# A nanobody against a Bacillaceae GNAT acetyltransferase

The target is a GNAT family N-acetyltransferase from Bacillaceae, or possibly one domain of it. The binding site spans several helices, a little strand surface and nearby loops, including one near the C-terminus. All structures and binding effects here are computed, not measured, and may be mistaken.

Target sequence: MINLKPIETSIGKDVNALAEIYCGAFIGNDYTSEDLYEAKQTFIKHVTYPGFRGIKYINESEEILGFAYGYTSLPEQFYRNKLDGHLDEIEKNKWLQECFEFVELAVDVKSRQSGIGKQLHDYLLNYVNHDTSILTTSIDNFPAINLYKSREWQIIKRNVVLIPGTEPQIIMGKKLGATIEEIPHTY

Starting nanobody: EVQLVESGGGLVQAGGSLRLSCAASGRTNHHYLIGWFRQAPGKERTFVARIKYRKKDTYYADSVKGRFTISRDNAKNTVYLQMNSLKPEDTAIYYCAAMGLFITEKEWGYWGQGTQVTVSS

This is the structural model for those sequences.
């Protein structure tokens, strides 16, 4: 709670740290200044998307150790267009109506296995107002898949190639904020 | 600006071999994915093979597994496609392509002009 704060988007300061965490996690120790630039530009773009919500995890020195973010899934977005091509009408009606796209979850490699990823996930989704959330992850990313299953994500589709030549994905969905709608009229 | 230049295409008999090269130049020389697509006459462009930067992680279309090998020479910023046991069905224009770090945001964004491979029976 104390360690979890909104990503600061107005001055671009947090974006530099997010890019370093992302590149370290997904590329490794030998990422380049060009990798950092590409990551920064992508995050700068995403913070402008409707419904953007981002959470950072900080230590006592206010260093960012991890982050998670998403935005409203909209038909004009590149990624939503790919999802539409792989879901049938029943699946689209169930999952994509008021949908928060869970886009990135990254934890500094030195801080893994400390529960930061779960805290970022839970905190981020607790405050969005959407009916559902959707994500994709690589079919062989077992740590991420196990985390998402433990947080009540359901598998919608397996073995999906969203972009030719990229790794097969699992599409997962989660129902949000259903507790109030599940309370019966007993009063 | 990234430029991709293919070379090594040509005419070869069925069962033969060719090696294609893709030289990258320009603003960024460290793409996350680089690979090959091909387009046969009257057909859609289809995926052939790709390699990840820094992990030697390769991926092949089913139609070329065991016959084609993709490799990378980072010092020369060049990707190779070794094509063995060529079949007439492999006849196509072969395109080199590159994709940046965020695969969920873009299609393959950089393309070469292509090199013709013709496999005669």
């Amino acid at each position: 709670m104390i360690n979890l704060k909104p990503i600061e988007t107005s001055i671009g300061k947090d974006v530099n740290a997010l890019a370093e965490i992302y590149c370290g996690a997904f590329i490794g120790n030998d990422y380049t200044s060009e990798d950092l630039y590409e990551a920064k530009q992508t995050f700068i773009k995403h913070v402008t998307y409707p419904g953007f919500r981002g959470i950072k995890y900080i230590n006592e020195s206010e260093e960012i150790l991890g982050f998670a973010y998403g935005y409203t899934s909209l038909p004009e977005q590149f990624y939503r267009n790919k999802l539409d091509g792989h879901l049938d009408e029943i699946e689209k009606n169930k999952w994509l109506q008021e949908c928060f796209e869970f886009v990135e979850l990254a934890v500094d490699v030195k801080s893994r296995q400390s529960g930061i990823g779960k805290q970022l996930h839970d905190y981020l989704l607790n405050y969005v107002n959407h009916d559902t959330s959707i994500l994709t992850t690589s079919i062989d990313n077992f740590p991420a898949i196990n985390l998402y299953k433990s947080r009540e994500w359901q598998i919608i589709k397996r073995n999906v190639v969203l972009i030719p030549g990229t790794e097969p994905q699992i599409i997962m969905g989660k129902k949000l904020g259903a507790t109030i709608e599940e309370i019966p009229h007993t009063y | 600006e990234v430029q991709l230049v293919e070379s090594g295409g040509g005419l070869v008999q069925a069962g033969g071999s060719l090696r294609l090269s893709c030289a990258a130049s320009g603003r960024t020389n460290h793409h996350y994915l680089i690979g090959w697509f091909r387009q046969a006459p009257g057909k859609e462009r289809t995926f052939v093979a790709r390699i990840k930067y820094r992990k030697k992680d390769t991926y092949y279309a089913d139609s070329v597994k065991g016959r084609f090998t993709i490799s990378r020479d980072n010092a020369k910023n060049t990707v190779y496609l070794q094509m063995n046991s060529l079949k007439p069905e492999d006849t196509a224009i072969y395109y080199c392509a590159a994709m940046g770090l965020f695969i969920t945001e873009k299609e393959w964004g950089y393309w070469g002009q292509g090199t013709q491979v013709t496999v005669s029976s």

Numbering runs sequentially along each chain, with no antibody scheme. Each step mutates the incumbent, the best design so far, and is judged against it.

## CDR1, CDR2 and the flank of CDR3

Q: In step 1, does p.Leu33Pro leave predicted binding unchanged?

A: No, it goes down. The binder's Leu33, in CDR1, only grazes target Gly165 and Thr166, yet the variant has no reliable pose. Proline restricts the backbone and lacks an amide hydrogen, so it may distort the loop.

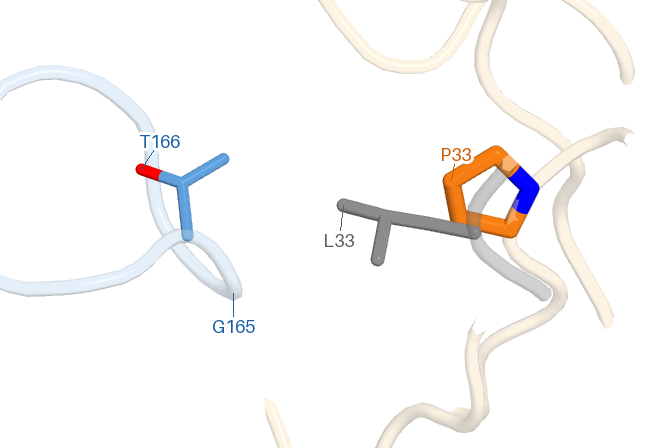
The p.Leu33Pro site beside target Gly165 and Thr166, with the old side chain gray, the new one orange and target residues blue. Here and below, any dashes link polar atoms that lie close in one sampled model; some don't hold up in repeat predictions, and the text doesn't count them.

Q: Is the step 2 variant, p.Lys106Ser, predicted to bind less or more avidly than the incumbent?

A: More avidly, and it becomes the incumbent. Lysine and serine alike just brush target Phe78 and Ile163 from this CDR3 position. The gains lie elsewhere: binder Arg50 forms a salt bridge with target Glu167, and binder Phe102 packs against target Glu38. A small, neutral side chain may let the loop settle better.

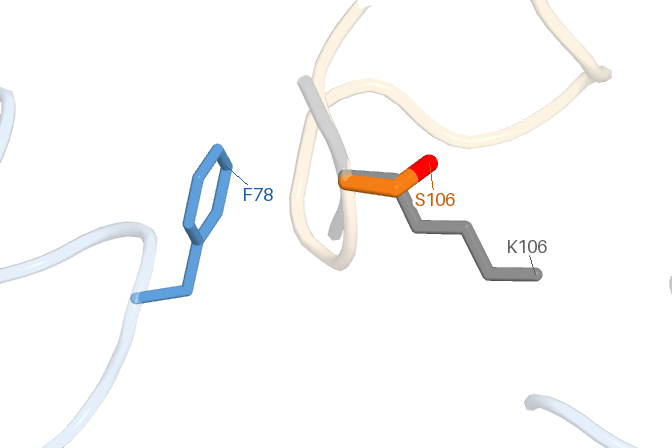
The p.Lys106Ser site with target Phe78.

Q: Step 3: does p.Lys52Arg improve predicted binding?

A: No, it is worse. Either side chain at this CDR2 position forms a salt bridge with target Glu167, so the contacts do not explain the loss.

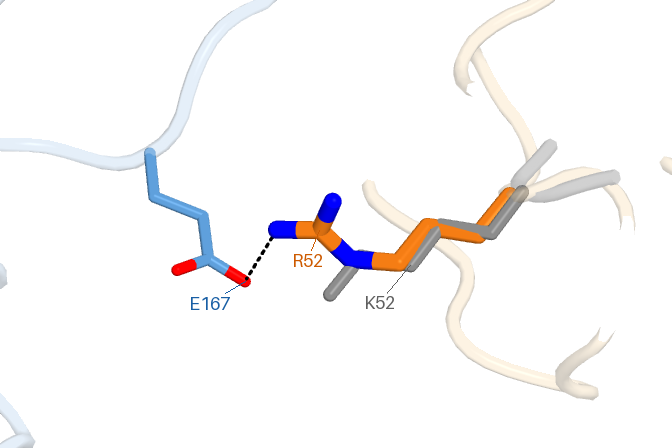
The p.Lys52Arg site with target Glu167.

## CDR3 and the target's helices

Q: In step 4, does p.Glu107Val leave predicted binding unchanged?

A: No, it falls sharply. The binder's Glu107, in CDR3, lies against target Phe78, Lys82 and Ile163 and forms a salt bridge with that lysine. The variant cannot be placed with confidence. Valine has no charge to offer Lys82, a likely reason for the drop.

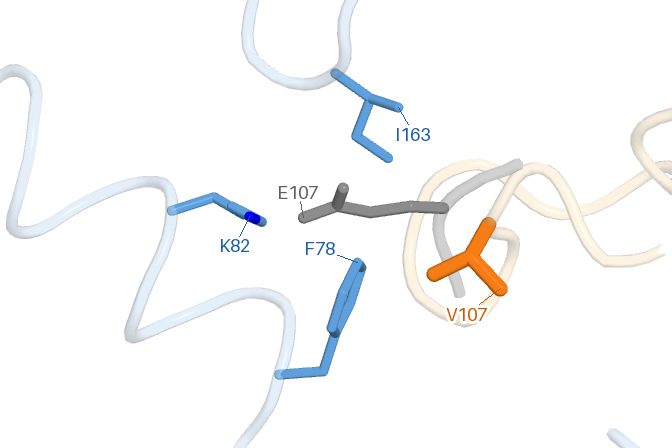
The p.Glu107Val site with target Phe78, Lys82 and Ile163.

Q: In step 5, is p.Arg54Lys + p.Leu101Ile + p.Glu105Asp + p.Ser106Ile expected to bind less or more avidly?

A: Far less avidly, with no dependable pose. In the incumbent, CDR2's Arg54 touches target Thr32 and pairs with Asp35. In CDR3, Leu101 rests on target Tyr22, Ile27 and Glu38, while Glu105 forms a salt bridge with target Lys45 and hydrogen bonds with His46 and Tyr49.

The mutations preserve charge but alter reach and branching, including at the lightly engaged Ser106. Their individual effects cannot be separated here.

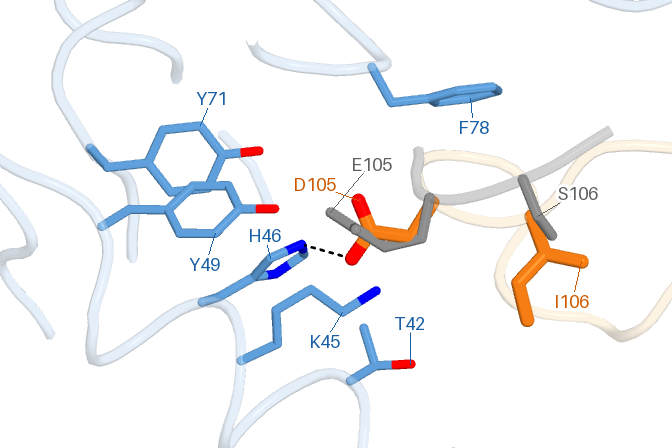
The p.Glu105Asp and p.Ser106Ile sites with target Lys45, His46, Tyr49 and Phe78.

Q: Step 6: does p.Phe102Tyr + p.Thr104Trp + p.Glu105Gln + p.Ser106Ile improve predicted binding?

A: No, it is much worse, and the pose is uncertain. The binder's Phe102 normally nestles among target Tyr22, Glu38, Ala39, Thr42 and Phe43, where an added hydroxyl might not fit. Tryptophan adds bulk where binder Thr104 meets target Tyr79, glutamine removes the charge facing target Lys45, and isoleucine enlarges binder position 106. Any of these could contribute.

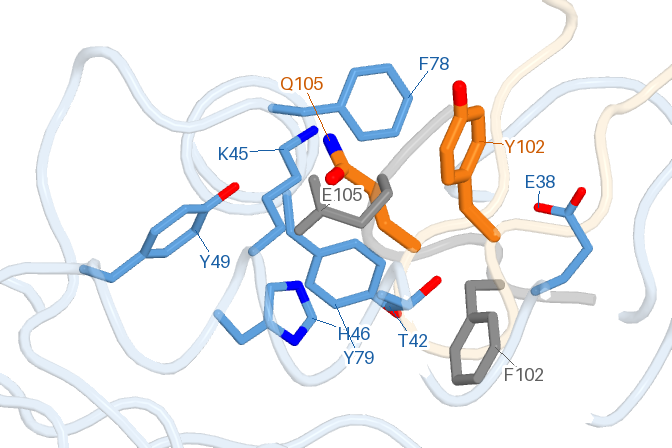
The p.Phe102Tyr and p.Glu105Gln sites with target Glu38, Thr42, Lys45 and His46.

Q: In step 7, does p.Arg27Lys + p.Gly100Asp + p.Leu101Tyr + p.Phe102Tyr leave predicted binding unchanged?

A: No, it drops steeply, and no convincing pose emerges. Binder Arg27, in CDR1, only skims target Glu34, and binder Gly100 skims Glu38. Aspartate could be repelled by that glutamate, while the tyrosines may crowd the patch that binder Leu101 and Phe102 occupy. No single cause is isolated.

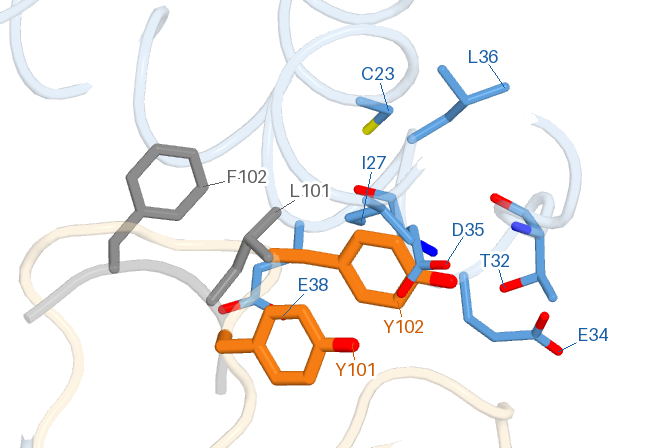
The p.Phe102Tyr and p.Leu101Tyr sites, laid onto the earlier design's pose, with target Ile27, Glu34, Asp35 and Glu38.

## Around the target's C-terminal loop and aromatic patch

Q: In step 8, is p.Trp108Leu predicted to bind less or more avidly?

A: Much less avidly, without a trustworthy pose. The binder's Trp108, in CDR3, hydrogen bonds to the backbone of target Pro164 and lies against Gly165. Leucine has neither the ring's hydrogen-bond donor nor its broad face, and both may matter.

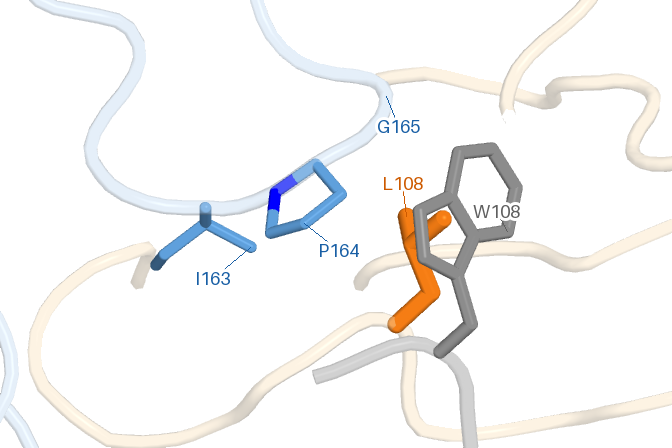
The p.Trp108Leu site with target Ile163, Pro164 and Gly165.

Q: Step 9: does p.Glu107Leu improve predicted binding?

A: No, it is far worse, and the binder has no clear placement. Leucine might seem suited to target Phe78 and Ile163, but like valine it cannot pair with Lys82. Together the two results suggest that hydrophobic packing cannot replace the acid.

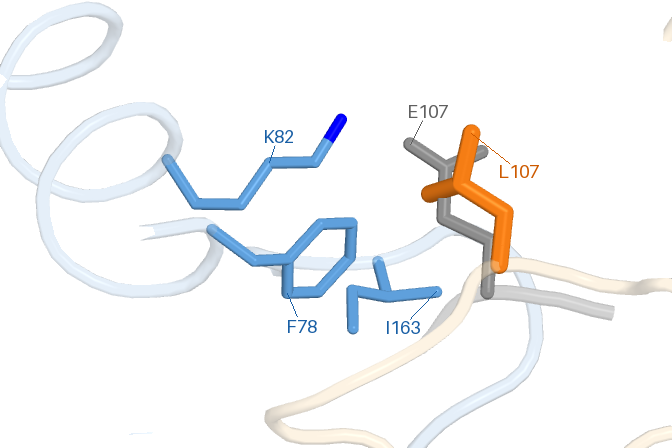
The p.Glu107Leu site with target Phe78, Lys82 and Ile163.

Q: In step 10, does p.Ile103Tyr + p.Thr104Phe + p.Ser106Phe + p.Glu107Leu leave predicted binding unchanged?

A: No, it falls a long way, with no credible pose. Binder Ile103 had contacted target Tyr79 and Thr166, with binder Thr104 also on Tyr79. The new rings might crowd CDR3, but p.Glu107Leu alone already causes a large drop, so little can be inferred about them.

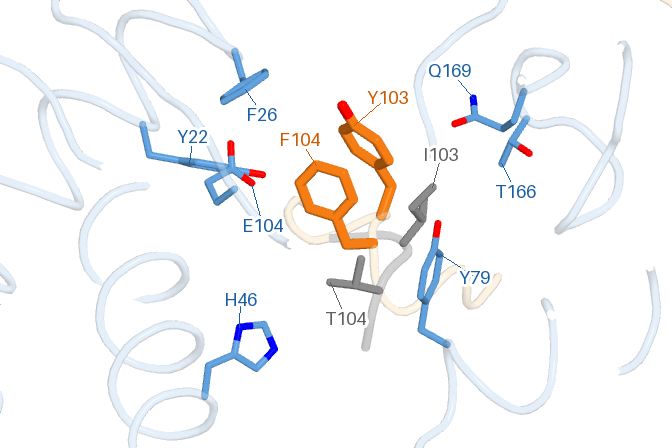
The p.Thr104Phe and p.Ile103Tyr sites with target Tyr22, His46, Tyr79 and Thr166.

Q: In step 11, is p.Thr104Tyr expected to bind less or more avidly?

A: About equally avidly, so the incumbent stays. Tyrosine keeps the contact with target Tyr79, reaches target Val103 and hydrogen bonds to its backbone. There appears to be room for a ring, although the added contacts bring no clear benefit.

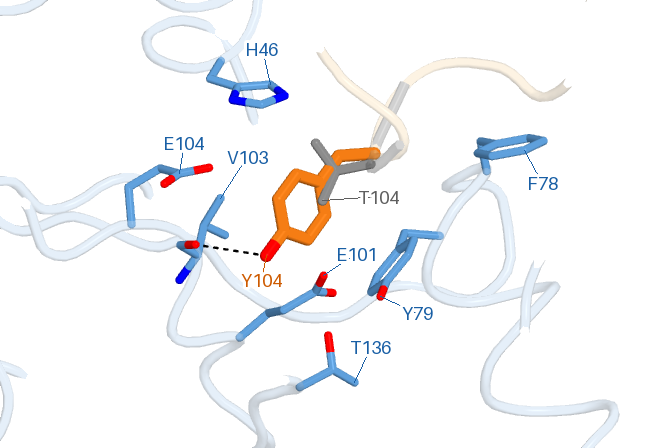
The p.Thr104Tyr site with target Tyr79 and Val103.

Q: Step 12: does p.Glu107Asp improve predicted binding?

A: Yes, it goes up, and the mutation is carried forward. Aspartate retains the salt bridge to target Lys82 and the packing on Phe78, but no longer packs against Lys82 or Ile163. Binder Glu105 also loses its packing on target Lys45.

Set beside valine and leucine, this points to charge as the key property. The shorter acid may cost less flexibility to hold in place, though the contacts alone do not explain its advantage.

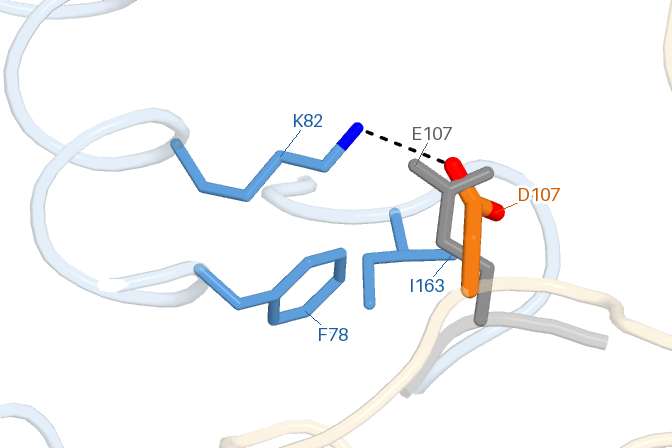
The p.Glu107Asp site with target Phe78, Lys82 and Ile163.

## Across the CDR3 footprint and its neighbours

Q: In step 13, does p.Asp57Asn + p.Gly100Glu + p.Phe102Leu + p.Trp108Met leave predicted binding unchanged?

A: No, it goes far down, and the pose is unresolved. Neutralizing CDR2's Asp57 should ease repulsion from target Glu167, but binder Glu100 would bring a new negative charge near target Glu38. The binder also gives up the Phe102 ring against the helical patch and the Trp108 donor to target Pro164. Losing tryptophan fits step 8, though the blame cannot be apportioned.

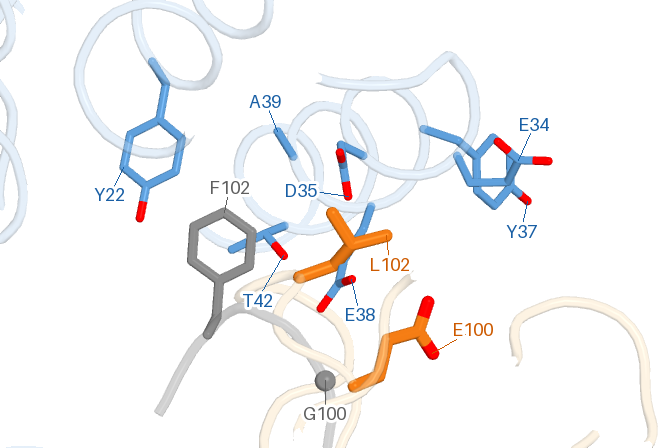
The p.Phe102Leu and p.Gly100Glu sites, laid onto the earlier design's pose, with target Tyr22, Glu38, Ala39 and Thr42.

Q: In step 14, is p.Glu105Asp predicted to bind less or more avidly?

A: About equally avidly, and it is not kept. The shorter acid still touches target Thr42, pairs with Lys45 and hydrogen bonds to His46. It gives up packing on His46 and the hydrogen bond to Tyr49, apparently at little cost. This suggests that it was not the sole cause of the drop in step 5.

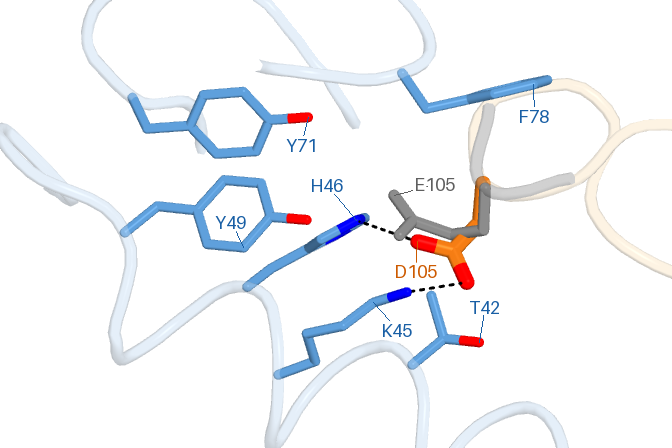
The p.Glu105Asp site with target Thr42, Lys45, His46 and Tyr49.

Q: Step 15: does p.Ile103Arg improve predicted binding?

A: No, it stays about the same, as does the incumbent. Arginine keeps the contact with target Thr166 and adds Ile163, plausibly through its aliphatic stem. Elsewhere, binder Arg54 gains packing on target Ile27, binder Lys55 loses its hydrogen bond to that residue's backbone, and binder Met99 leaves target Ile163. The exchanges may cancel out.

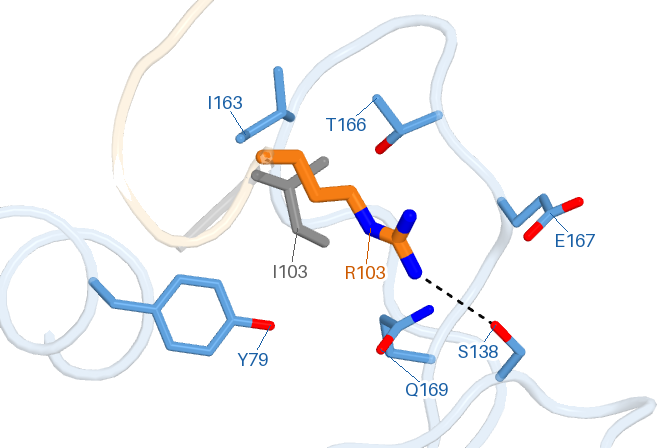
The p.Ile103Arg site with target Ile163, Thr166 and Glu167.

Q: In step 16, does p.Leu101Phe leave predicted binding unchanged?

A: No, it goes down. Leucine fits against target Tyr22, Ile27 and Glu38, and its backbone hydrogen bonds to Glu38. Phenylalanine keeps only a glancing contact with Glu38, suggesting that the ring is too bulky or rigid.

Binder Arg54 loses its salt bridge to target Asp35, and binder Lys55 its bond to the target Ile27 backbone. New contacts, from binder His31 to target Asp35 and binder Glu105 to target Phe78, do not appear to compensate.

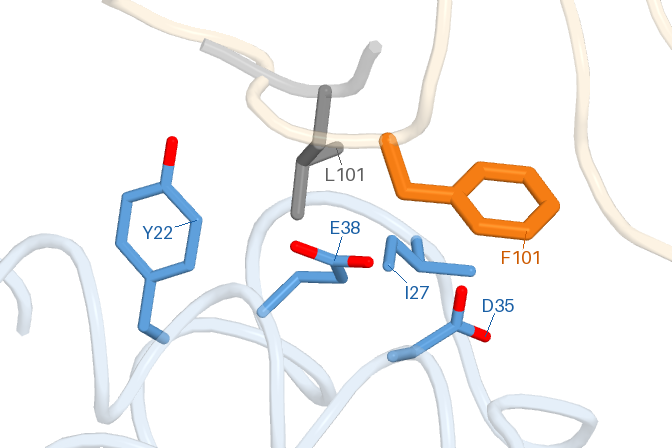
The p.Leu101Phe site with target Tyr22, Ile27, Asp35 and Glu38.

Q: In step 17, is p.His30Ser + p.Tyr59Lys + p.Met99Leu + p.Ile103Leu expected to bind less or more avidly?

A: More avidly, and all four mutations join the incumbent. In CDR1, Ser30 brushes target Glu38, where histidine had no stable contact. In CDR2, Lys59 lies on target Gly165 as tyrosine did, and its charge may suit the nearby Glu167. In CDR3, Leu99 keeps target Ile163 but lets go of Thr166, while Leu103 keeps Thr166 and adds Ile163.

Binder Glu105 regains packing on target Lys45. Meanwhile, binder Lys52 and Arg54 lose their salt bridges to target Glu167 and Asp35, and binder Lys55 loses its bond to the target Ile27 backbone. Better nonpolar fit may outweigh these losses, but no mutation can be credited alone.

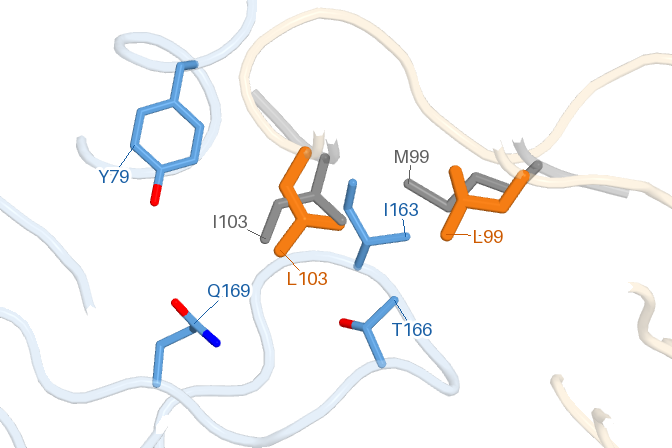
The p.Ile103Leu and p.Met99Leu sites with target Tyr79, Ile163 and Thr166.

Q: Step 18: does p.Thr104Val improve predicted binding?

A: No, it is about the same, and threonine stays. The similarly shaped valine also rests on target Tyr79, so the hydroxyl seems dispensable. Binder Lys59 gains a hydrogen bond to the backbone of target Thr166, with no evident payoff.

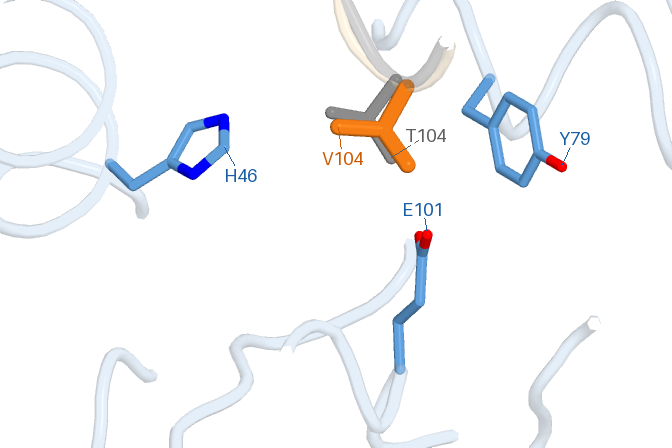
The p.Thr104Val site with target His46, Tyr79 and Glu101.

## The whole interface

The best design is the one from step 17, carrying p.His30Ser + p.Tyr59Lys + p.Met99Leu + p.Ile103Leu + p.Lys106Ser + p.Glu107Asp. It is predicted to bind far better than the starting nanobody, with moderate confidence in the modelled interface.

Final sequence: EVQLVESGGGLVQAGGSLRLSCAASGRTNSHYLIGWFRQAPGKERTFVARIKYRKKDTKYADSVKGRFTISRDNAKNTVYLQMNSLKPEDTAIYYCAALGLFLTESDWGYWGQGTQVTVSS

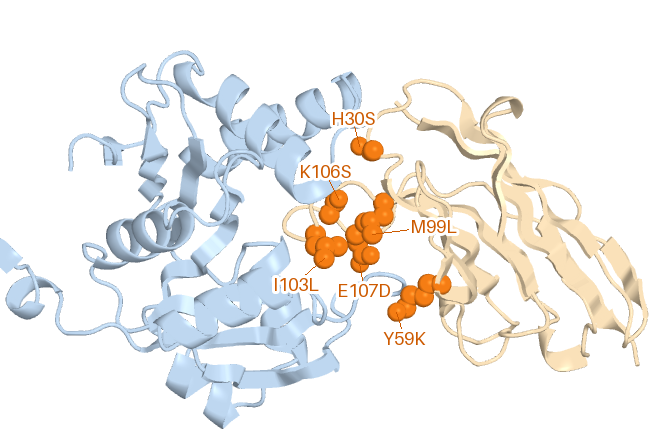
The final complex, with the target pale blue, the binder pale orange and side chains that differ from the start as orange spheres.

The predictions favor an interface carried mainly by CDR3. Binder position 101 prefers leucine to phenylalanine against target Ile27 and Glu38. Phe102 fills the patch around target Tyr22, Ala39 and Phe43, though its replacements were tried only in combination. An acid at binder position 107, preferably aspartate, meets target Lys82, and either acid at 105 serves target Lys45 and His46.

Against the target's C-terminal loop, the models favor Trp108 bonding to the Pro164 backbone, supported by the binder's framework Phe37 and Phe47 and by Arg50 pairing with target Glu167. Binder position 106 does better with serine than lysine. Position 104 tolerates threonine, valine or tyrosine, and 103 accepts isoleucine, arginine or, in combination, leucine.

The computed results argue against Pro33, Arg52, Phe101, Leu108 and an aliphatic side chain at 107 in the binder. They also counsel caution over changing several of the closely engaged CDR3 residues 101, 102, 105 and 108 at once.